Reshaping a minibinder for an RNA 2',3'-cyclic phosphodiesterase

A phenylalanine on a beta strand marks this site on the RNA 2',3'-cyclic phosphodiesterase from unclassified Candidatus Peregrinibacteria. All structures and outcomes here are model predictions, untested by experiment.

Target: MRIFIAVPIPEDIQEYIFQLQKQIPSKGVFPNDHLHLTLQFLGDEIPEDKLADIKVAIKKTFEQSMPDKNLMFQLRTINTFKNRFGQIRVIWIGLKISKLLLDLQKELEKNLELVGFKNEKVFLPHVTLARVKIPRTTQLEEALKKIPVEEKVFEINEIHLIQSLLKPDGAKYKVLEKYMWEEEK

Starting binder, 65 residues: MDYEYDDFSYLEAVINIAKQNGSPEFLEAVFEKYKDLDELFNKLLRKGVITKSEYEYFKRKFKLR

Co-folded model of the target and the binder:
């Protein structure tokens, strides 16, 4: 199983991001239609019998963190990941995050490591907008700099355990479990 | 799933987001993943990810020589 843990994006913010995607030059650019903030990618070939351990680690994280406030986010700038030749491969939008989310992600990472899932990547709070498959990206980079982003603020009170399924007509996503909480008054 | 990007490009993004967030805790979390901060800062400077000014700042902040 290909599995990751993510924060879902509210519908109004998704609609705004879809409008940003339309401003990206389309040649060689493949927009993502499933918008999320990945907290940790667990792997491409996870045995199904490991799923219980993953769920226990997530539940333990919530018991230790006991979140009593919504997670706060703010949209930042459009950015890129480049290959070693300087070619753009991924277009993404950065997020400002609350300390609560940073602490939650740290605890999640520790508890997942205890059950055999070490995260080799530093946490980068972002939403992937598109993948890029063209050899020259100078014009794309200049166009991306011109796209204005409103720094919308939003709140989330849930995280999802998600399976990614590669199908002939594109990737499909299945929510395996949701972890939700209520903000205390 | 044919997207390939350089690990250094990812690290560059992480550092830039840490600067934009202005959060000491986020920046600390970034550097906690690395065992040799002096080697890291030297690499960031050599690759042009940070300025010499920023390099000197980070060396002082983390008490490096």
């Amino acid at each position: 199983m290909r599995i990751f843990i993510a924060v879902p994006i509210p519908e109004d913010i998704q609609e705004y991001i879809f409008q940003l995607q339309k401003q990206i030059p389309s040649k060689g650019v493949f927009p993502n239609d499933h918008l999320h903030l990945t907290l940790q990618f667990l792997g491409d070939e996870i045995p199904e019998d490991k799923l219980a351990d993953i769920k226990v680690a997530i539940k333990k994280t919530f018991e230790q963190s006991m979140p009593d406030k919504n997670l706060m986010f703010q949209l930042r700038t459009i950015n890129t990941f480049k290959n070693r030749f300087g070619q753009i491969r991924v277009i993404w939008i950065g997020l400002k995050i609350s300390k609560l989310l940073l602490d939650l992600q740290k605890e999640l990472e520790k508890n997942l490591e205890l059950v055999g899932f070490k995260n080799e990547k530093v946490f980068l709070p972002h939403v992937t907008l598109a993948r890029v498959k063209i050899p020259r990206t100078t014009q794309l980079e200049e166009a991306l700099k011109k796209i204005p982003v409103e720094e919308k603020v939003f709140e989330i009170n849930e995280i999802h355990l998600i399976q990614s399924l590669l199908k002939p007509d594109g990737a499909k996503y299945k929510v395996l479990e949701k972890y939700m909480w209520e903000e205390e008054k | 799933m044919d997207y390939e990007y350089d690990d250094f490009s990812y690290l560059e993004a992480v550092i830039n987001i840490a600067k934009q967030n202005g959060s000491p805790e986020f920046l600390e979390a970034v550097f906690e993943k690395y065992k040799d901060l002096d080697e890291l800062f030297n690499k960031l400077l050599r690759k042009g990810v940070i300025t010499k000014s920023e390099y000197e700042y980070f060396k002082r902040k983390f008490k490096l020589r």

That phenylalanine is the target's Phe81, which joins Trp92, Val122, Leu124 and Pro125 in a hydrophobic patch under the binder's first two helices. Replacements are always in the binder, and each mutant is compared with the baseline, the best design so far.

Q: With glutamate in place of Gln20, would predicted binding suffer?

A: No, it would improve, and this becomes the baseline. Both side chains, in the first helix, only graze target Arg76 and Thr77. The negative charge may suit the arginine, and binder Asn21 gains a hydrogen bond to the backbone of target Leu95.

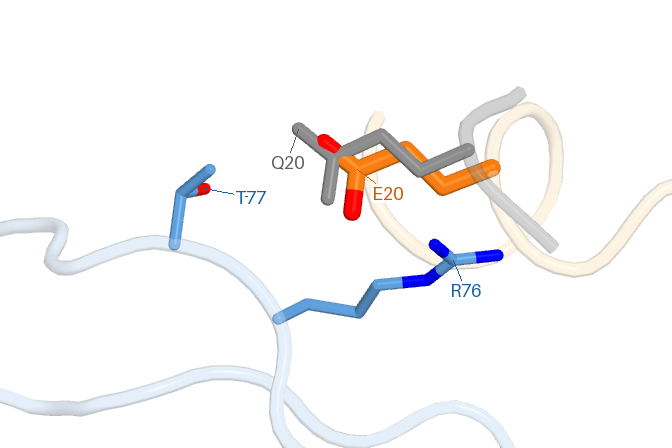
Glutamate in place of Gln20 near Arg76 and Thr77, with the old side chain gray, the new one orange and target residues blue. Throughout, dashed lines are the polar contacts of just the one model drawn; the text goes by what most predictions agree on, which may be fewer bonds.

Q: Which is predicted to bind more tightly, the baseline or a mutant with tryptophan in place of Tyr10 and leucine in place of Asn21?

A: The baseline. The mutant has no reliable pose to inspect. Tyr10 lies against target Phe81, Lys121 and Leu124, while Asn21, in a loop, hydrogen-bonds to the target backbone at Leu95 and Ile97. Leucine's side chain cannot make such bonds, but either replacement could be responsible.

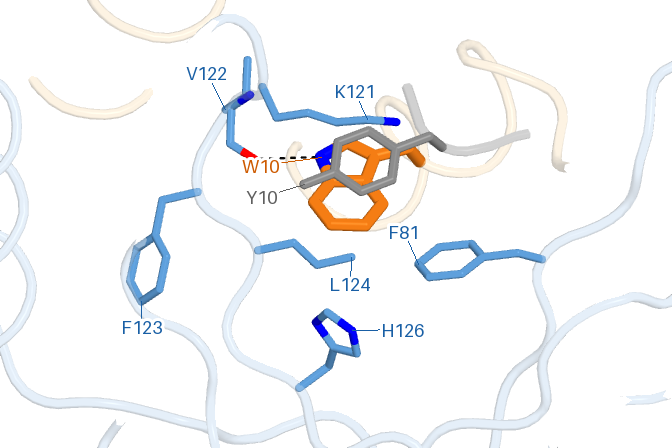
Tryptophan in place of Tyr10, with target Phe81, Lys121, Val122 and Leu124.

Q: Does predicted binding get better or worse with glutamate in place of Ser9, tryptophan in place of Tyr10 and valine in place of Ile17?

A: Better, and all three are kept. Trp10 preserves tyrosine's packing and its hydrogen bond to the backbone of target Val122. Val17 still covers target Trp92, Leu124 and Pro125. Glu9 keeps serine's bond to the backbone of target Lys82 and now rests on Phe81. Credit cannot be divided, but tryptophan's acceptance here casts suspicion on Leu21 in the previous mutant.

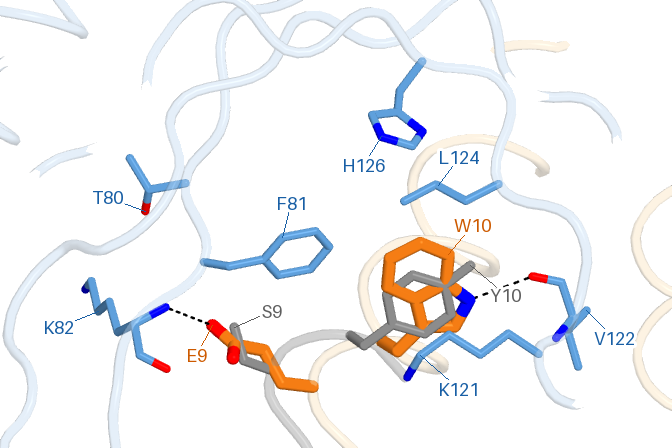
Tryptophan in place of Tyr10 and glutamate in place of Ser9, with target Phe81, Lys82 and Leu124.

Q: Would aspartate in place of Glu20 and glutamate in place of Lys47 harm predicted binding?

A: No, it improves, and both are carried forward. Asp20 trades hydrogen bonds with target Arg76 and Thr77 for a salt bridge to Arg76. Position 47, in the third helix, has no lasting target contact either way, so the better placed acid is the likelier explanation.

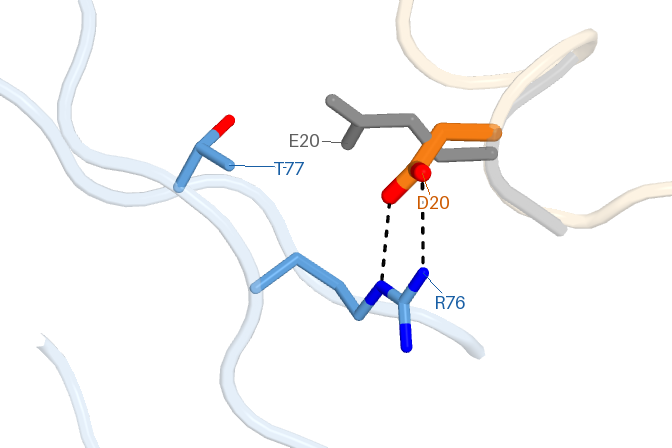
Aspartate in place of Glu20, with target Arg76 and Thr77.

Q: Compare the baseline with a mutant carrying leucine in place of Asn21, tyrosine in place of Leu45 and leucine in place of Ile50. Which has the tighter predicted binding?

A: The baseline, by far, and the mutant's pose is uncertain. Only Asn21 among the three has steady target contacts, which points to its lost hydrogen bonds, although the others could disturb the fold.

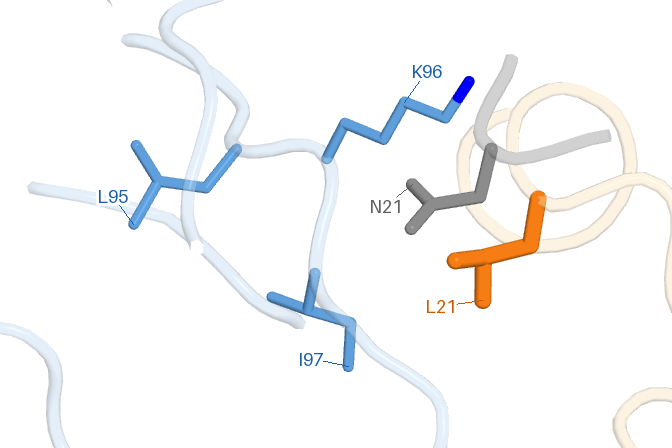
Leucine in place of Asn21, with target Leu95, Lys96 and Ile97.

Q: Is binding expected to be better or worse with leucine in place of Asn21 and isoleucine in place of Val30?

A: Much worse, again without a dependable pose. The mutant removes the same polar side chain and enlarges the second-helix residue resting on target Val122.

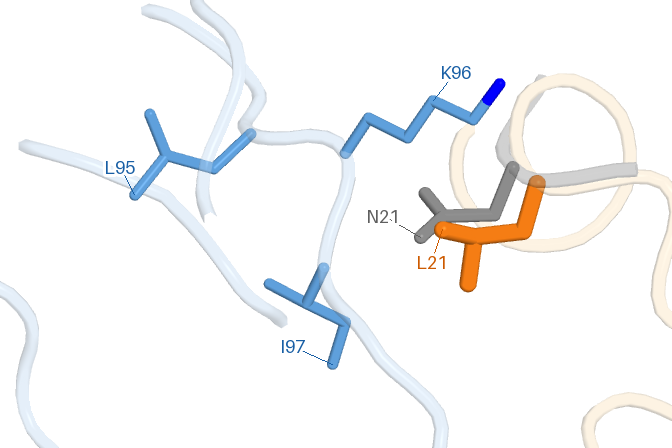
Leucine in place of Asn21, beside target Leu95, Lys96 and Ile97.

Q: Would predicted binding suffer with tyrosine in place of Glu9, tryptophan in place of Asn21 and leucine in place of Glu25?

A: Yes, severely. Tyr9 leaves target Phe81 and Lys82 for Asn83. Trp21 lies against target Lys96, Ile97 and Pro125 without asparagine's backbone bonds, and position 25 remains marginal. The added bulk apparently cannot compensate for the lost hydrogen bonds.

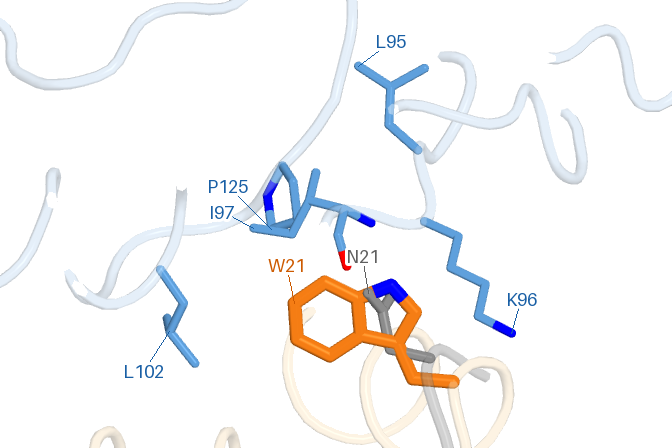
Tryptophan in place of Asn21, with target Lys96, Ile97 and Pro125.

Q: Which should bind more tightly in the model, the baseline or a mutant with tyrosine in place of Asp2, aspartate in place of Tyr3 and methionine in place of Val30?

A: The baseline, by a wide margin. Tyr2 merely brushes target Arg2, position 3 has no steady contact before or after, and Met30 meets target Val122 as valine does. These contacts do not explain the drop.

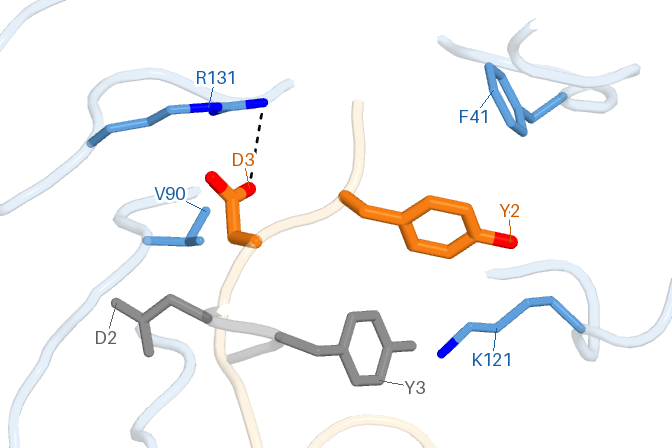
Tyrosine in place of Asp2 and aspartate in place of Tyr3, with the old binder laid onto the new pose near target Phe41, Val90, Lys121 and Arg131.

Q: Is predicted binding better or worse with lysine in place of Glu9, threonine in place of Ala29 and glycine in place of Glu32?

A: Far worse, and no trustworthy pose emerges. Lys9 may be repelled by target Lys82, which Glu9 contacts. Ala29 rests on target Lys106 and Glu32 grazes it; threonine and glycine could also weaken their helix.

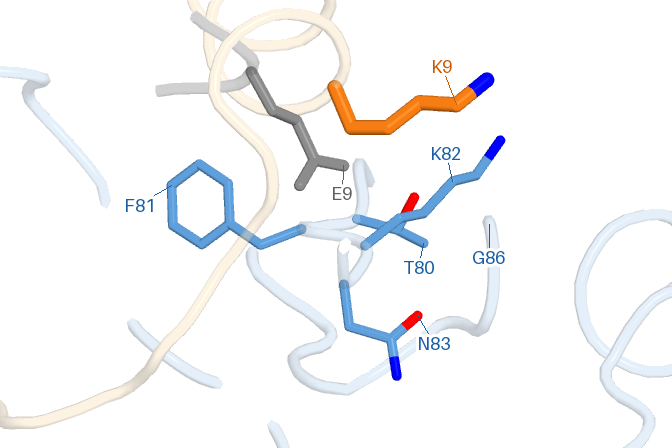
Lysine in place of Glu9, with target Phe81, Lys82 and Asn83.

Q: With glutamine in place of Met1, tyrosine in place of Phe26 and leucine in place of Phe41, would predicted binding suffer?

A: No, it would improve, giving a new baseline. Tyr26 keeps phenylalanine's packing on target Leu102 and Pro125 and adds a hydrogen bond to the backbone of Phe123, plausibly through its hydroxyl. Gln1 only skims the target, and Leu41 has no steady contact. The pose also shifts, bringing binder Phe8 onto target Phe81 and binder Tyr3 onto target Lys121, so no single replacement earns the credit.

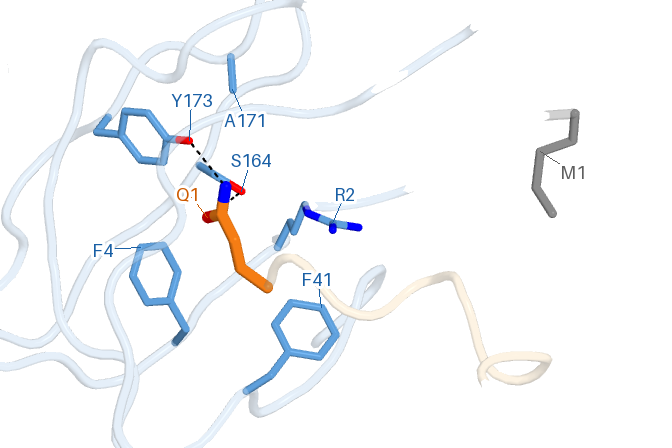
Glutamine in place of Met1, with the old binder laid onto the new pose near target Arg2, Phe4 and Phe41.

Q: Between the baseline and a mutant with aspartate in place of both Glu4 and Glu28, which is predicted to bind more tightly?

A: The baseline, by far. Neither position holds a target contact, so the cause is unclear. The pose moves, and binder Phe8 leaves target Phe81 and Arg89.

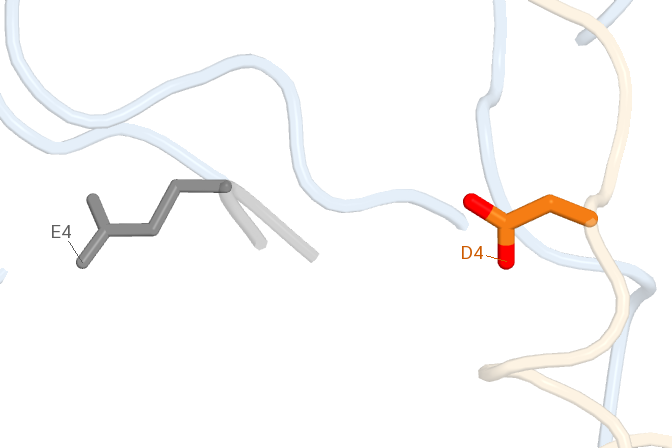
Aspartate in place of Glu4, with no target residue close enough to draw.

Q: Does predicted binding improve or worsen with aspartate in place of Glu4, isoleucine in place of Glu12 and glutamate in place of Asp20?

A: It worsens greatly. Ile12 forfeits a salt bridge to target Lys82, and Glu20 swaps the bridge to target Arg76 for a hydrogen bond to Thr77. Both losses probably matter, though Asp4, barely reaching the target, and a shifted pose complicate the reading.

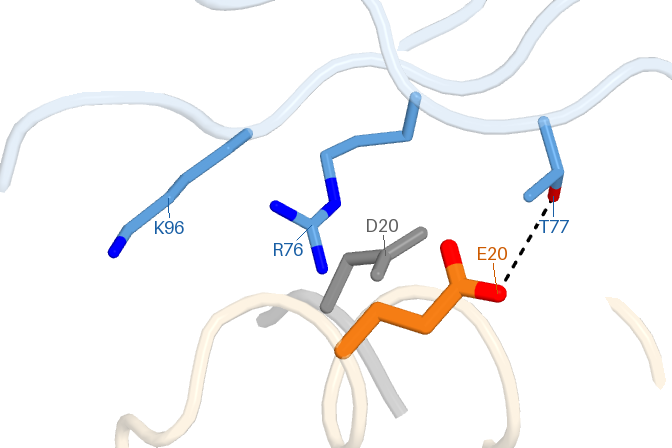
Glutamate in place of Asp20, with target Arg76, Thr77 and Lys96.

Q: Would alanine in place of Val14, glutamate in place of Asp20 and isoleucine in place of Val30 hurt predicted binding?

A: Yes. Ala14 settles against target Leu124 and Ile30 stays on target Val122, but the pose shifts and Glu20 again misses the salt bridge to target Arg76. The shorter acid seems better matched.

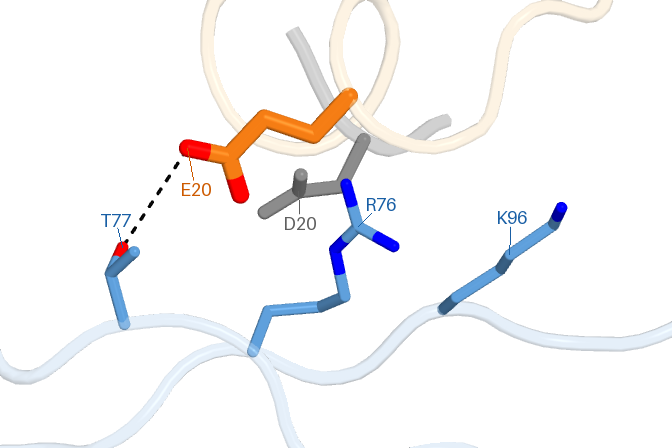
Glutamate in place of Asp20, beside target Arg76 and Thr77.

Q: Which has the stronger predicted binding, the baseline or a mutant with alanine in place of Val14, isoleucine in place of Val30 and methionine in place of Phe31?

A: The baseline. Position 14 only grazes the target, Ile30 keeps valine's contact, and position 31 has no steady one. Binder Phe8 slips off target Phe81, perhaps through altered packing within the binder.

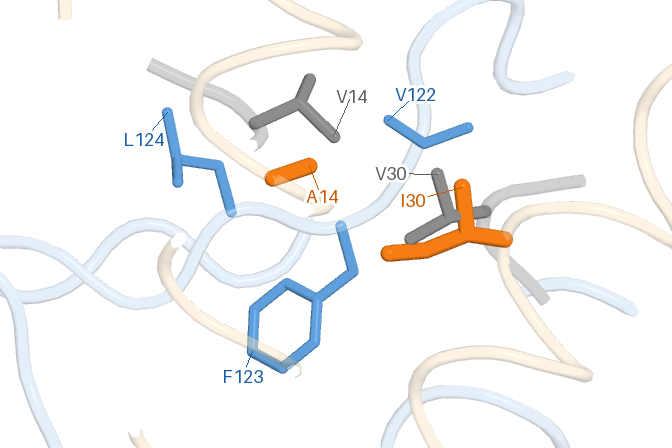
Alanine in place of Val14 and isoleucine in place of Val30, with target Val122, Phe123 and Leu124.

Q: Is predicted binding better or worse with valine in place of Ile15?

A: Far worse. Neither side chain engages the target, yet the pose shifts and binder Phe8 loses its contacts with target Phe81 and Arg89. Ile15 may support the fold; the contacts give no direct explanation.

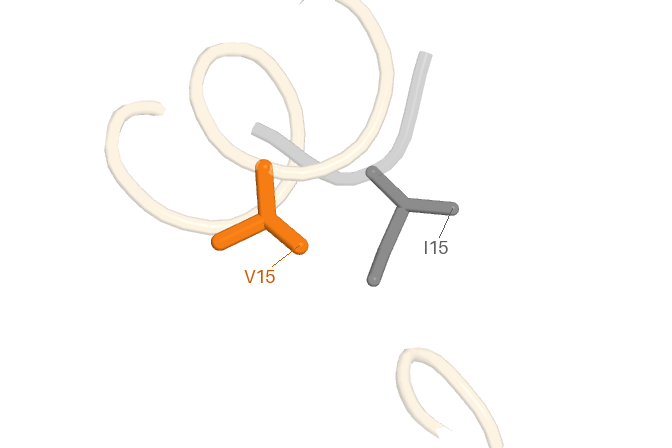
Valine in place of Ile15, with no target residue within drawing range.

Q: Would predicted binding suffer with only leucine in place of Asn21?

A: Yes, greatly. Leucine rests on target Lys96 and Ile97, but the hydrogen bonds to the Leu95 and Ile97 backbone vanish and the pose moves. This isolates the replacement and suggests that exposed backbone needs a polar partner.

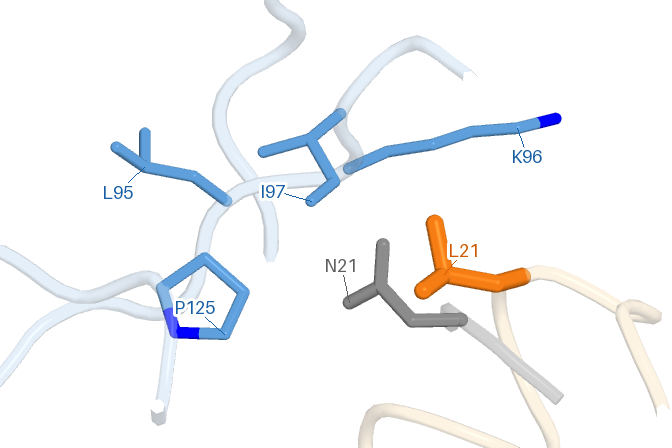
Leucine in place of Asn21, with target Leu95, Lys96, Ile97 and Pro125.

Q: Which is modelled to bind more tightly, the baseline or a mutant with glycine in place of Asp36?

A: The baseline, by far. This loop position has no steady target contact either way. Glycine may loosen the loop, and binder Phe8 again leaves target Phe81 as the pose shifts.

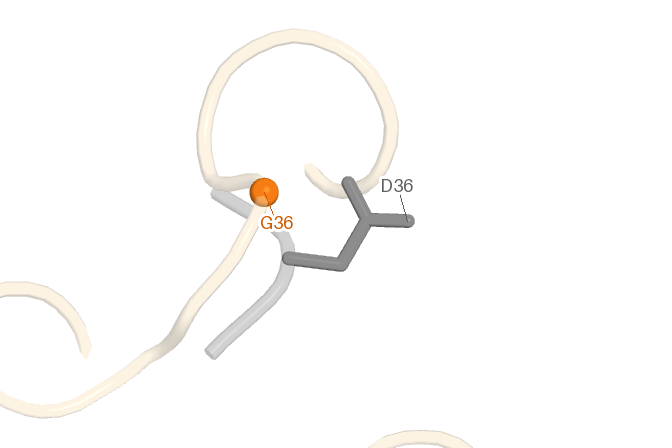
Glycine in place of Asp36, with the old binder laid onto the new pose and no target residue close enough to draw.

Q: Does predicted binding get better or worse with aspartate in place of Glu9, threonine in place of Glu12 and histidine in place of Asn21?

A: Much worse. Asp9 still bonds to target Lys82, but Thr12 loses the salt bridge to it. His21 bonds to the backbone of target Ile97 but not Leu95, and the pose shifts. Polarity alone may not suffice at position 21.

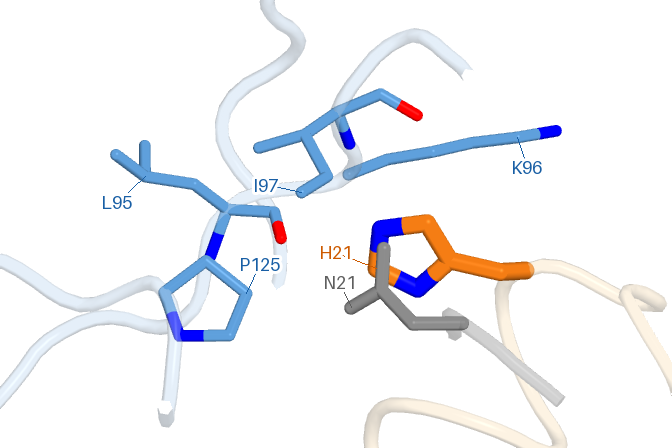
Histidine in place of Asn21, with target Leu95, Lys96 and Ile97.

The best design overall carries Gln1, Glu9, Trp10, Val17, Asp20, Tyr26, Leu41 and Glu47. It is predicted to bind far better than the start, with a confidently modelled interface.

Final binder: QDYEYDDFEWLEAVINVAKDNGSPEYLEAVFEKYKDLDELLNKLLREGVITKSEYEYFKRKFKLR

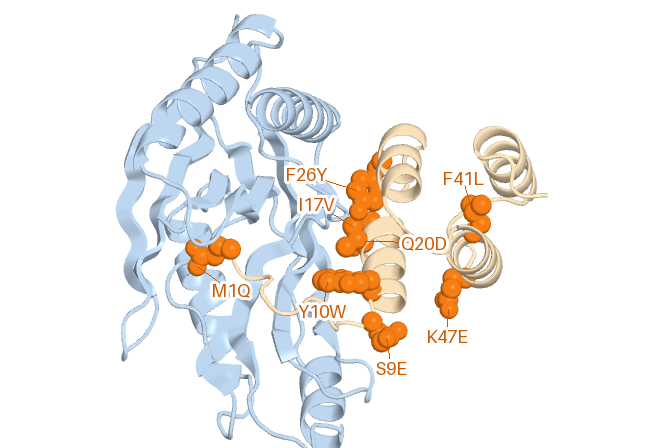
The final complex, with the target pale blue, the binder pale orange and side chains that differ from the start as orange spheres.

The predictions favor a hydrophobic center with well-placed polar groups around it. Aromatic binder residues at 8 and 10 cover target Phe81, while compact Val17 and Val30 cover target Trp92 and Val122. Binder Tyr26 combines packing with a backbone hydrogen bond, and Asn21 is preferred over every substitute tried. Binder Glu12, Asp20 and Lys33 pair with target Lys82, Arg76 and Glu109, respectively.

The predictions argue against hydrophobic or bulky residues at binder position 21 and, less directly, against a longer acid at 20 or losing the charge at 12. They also discourage trimming Ile15 or putting glycine at 36, even though neither position holds a target contact.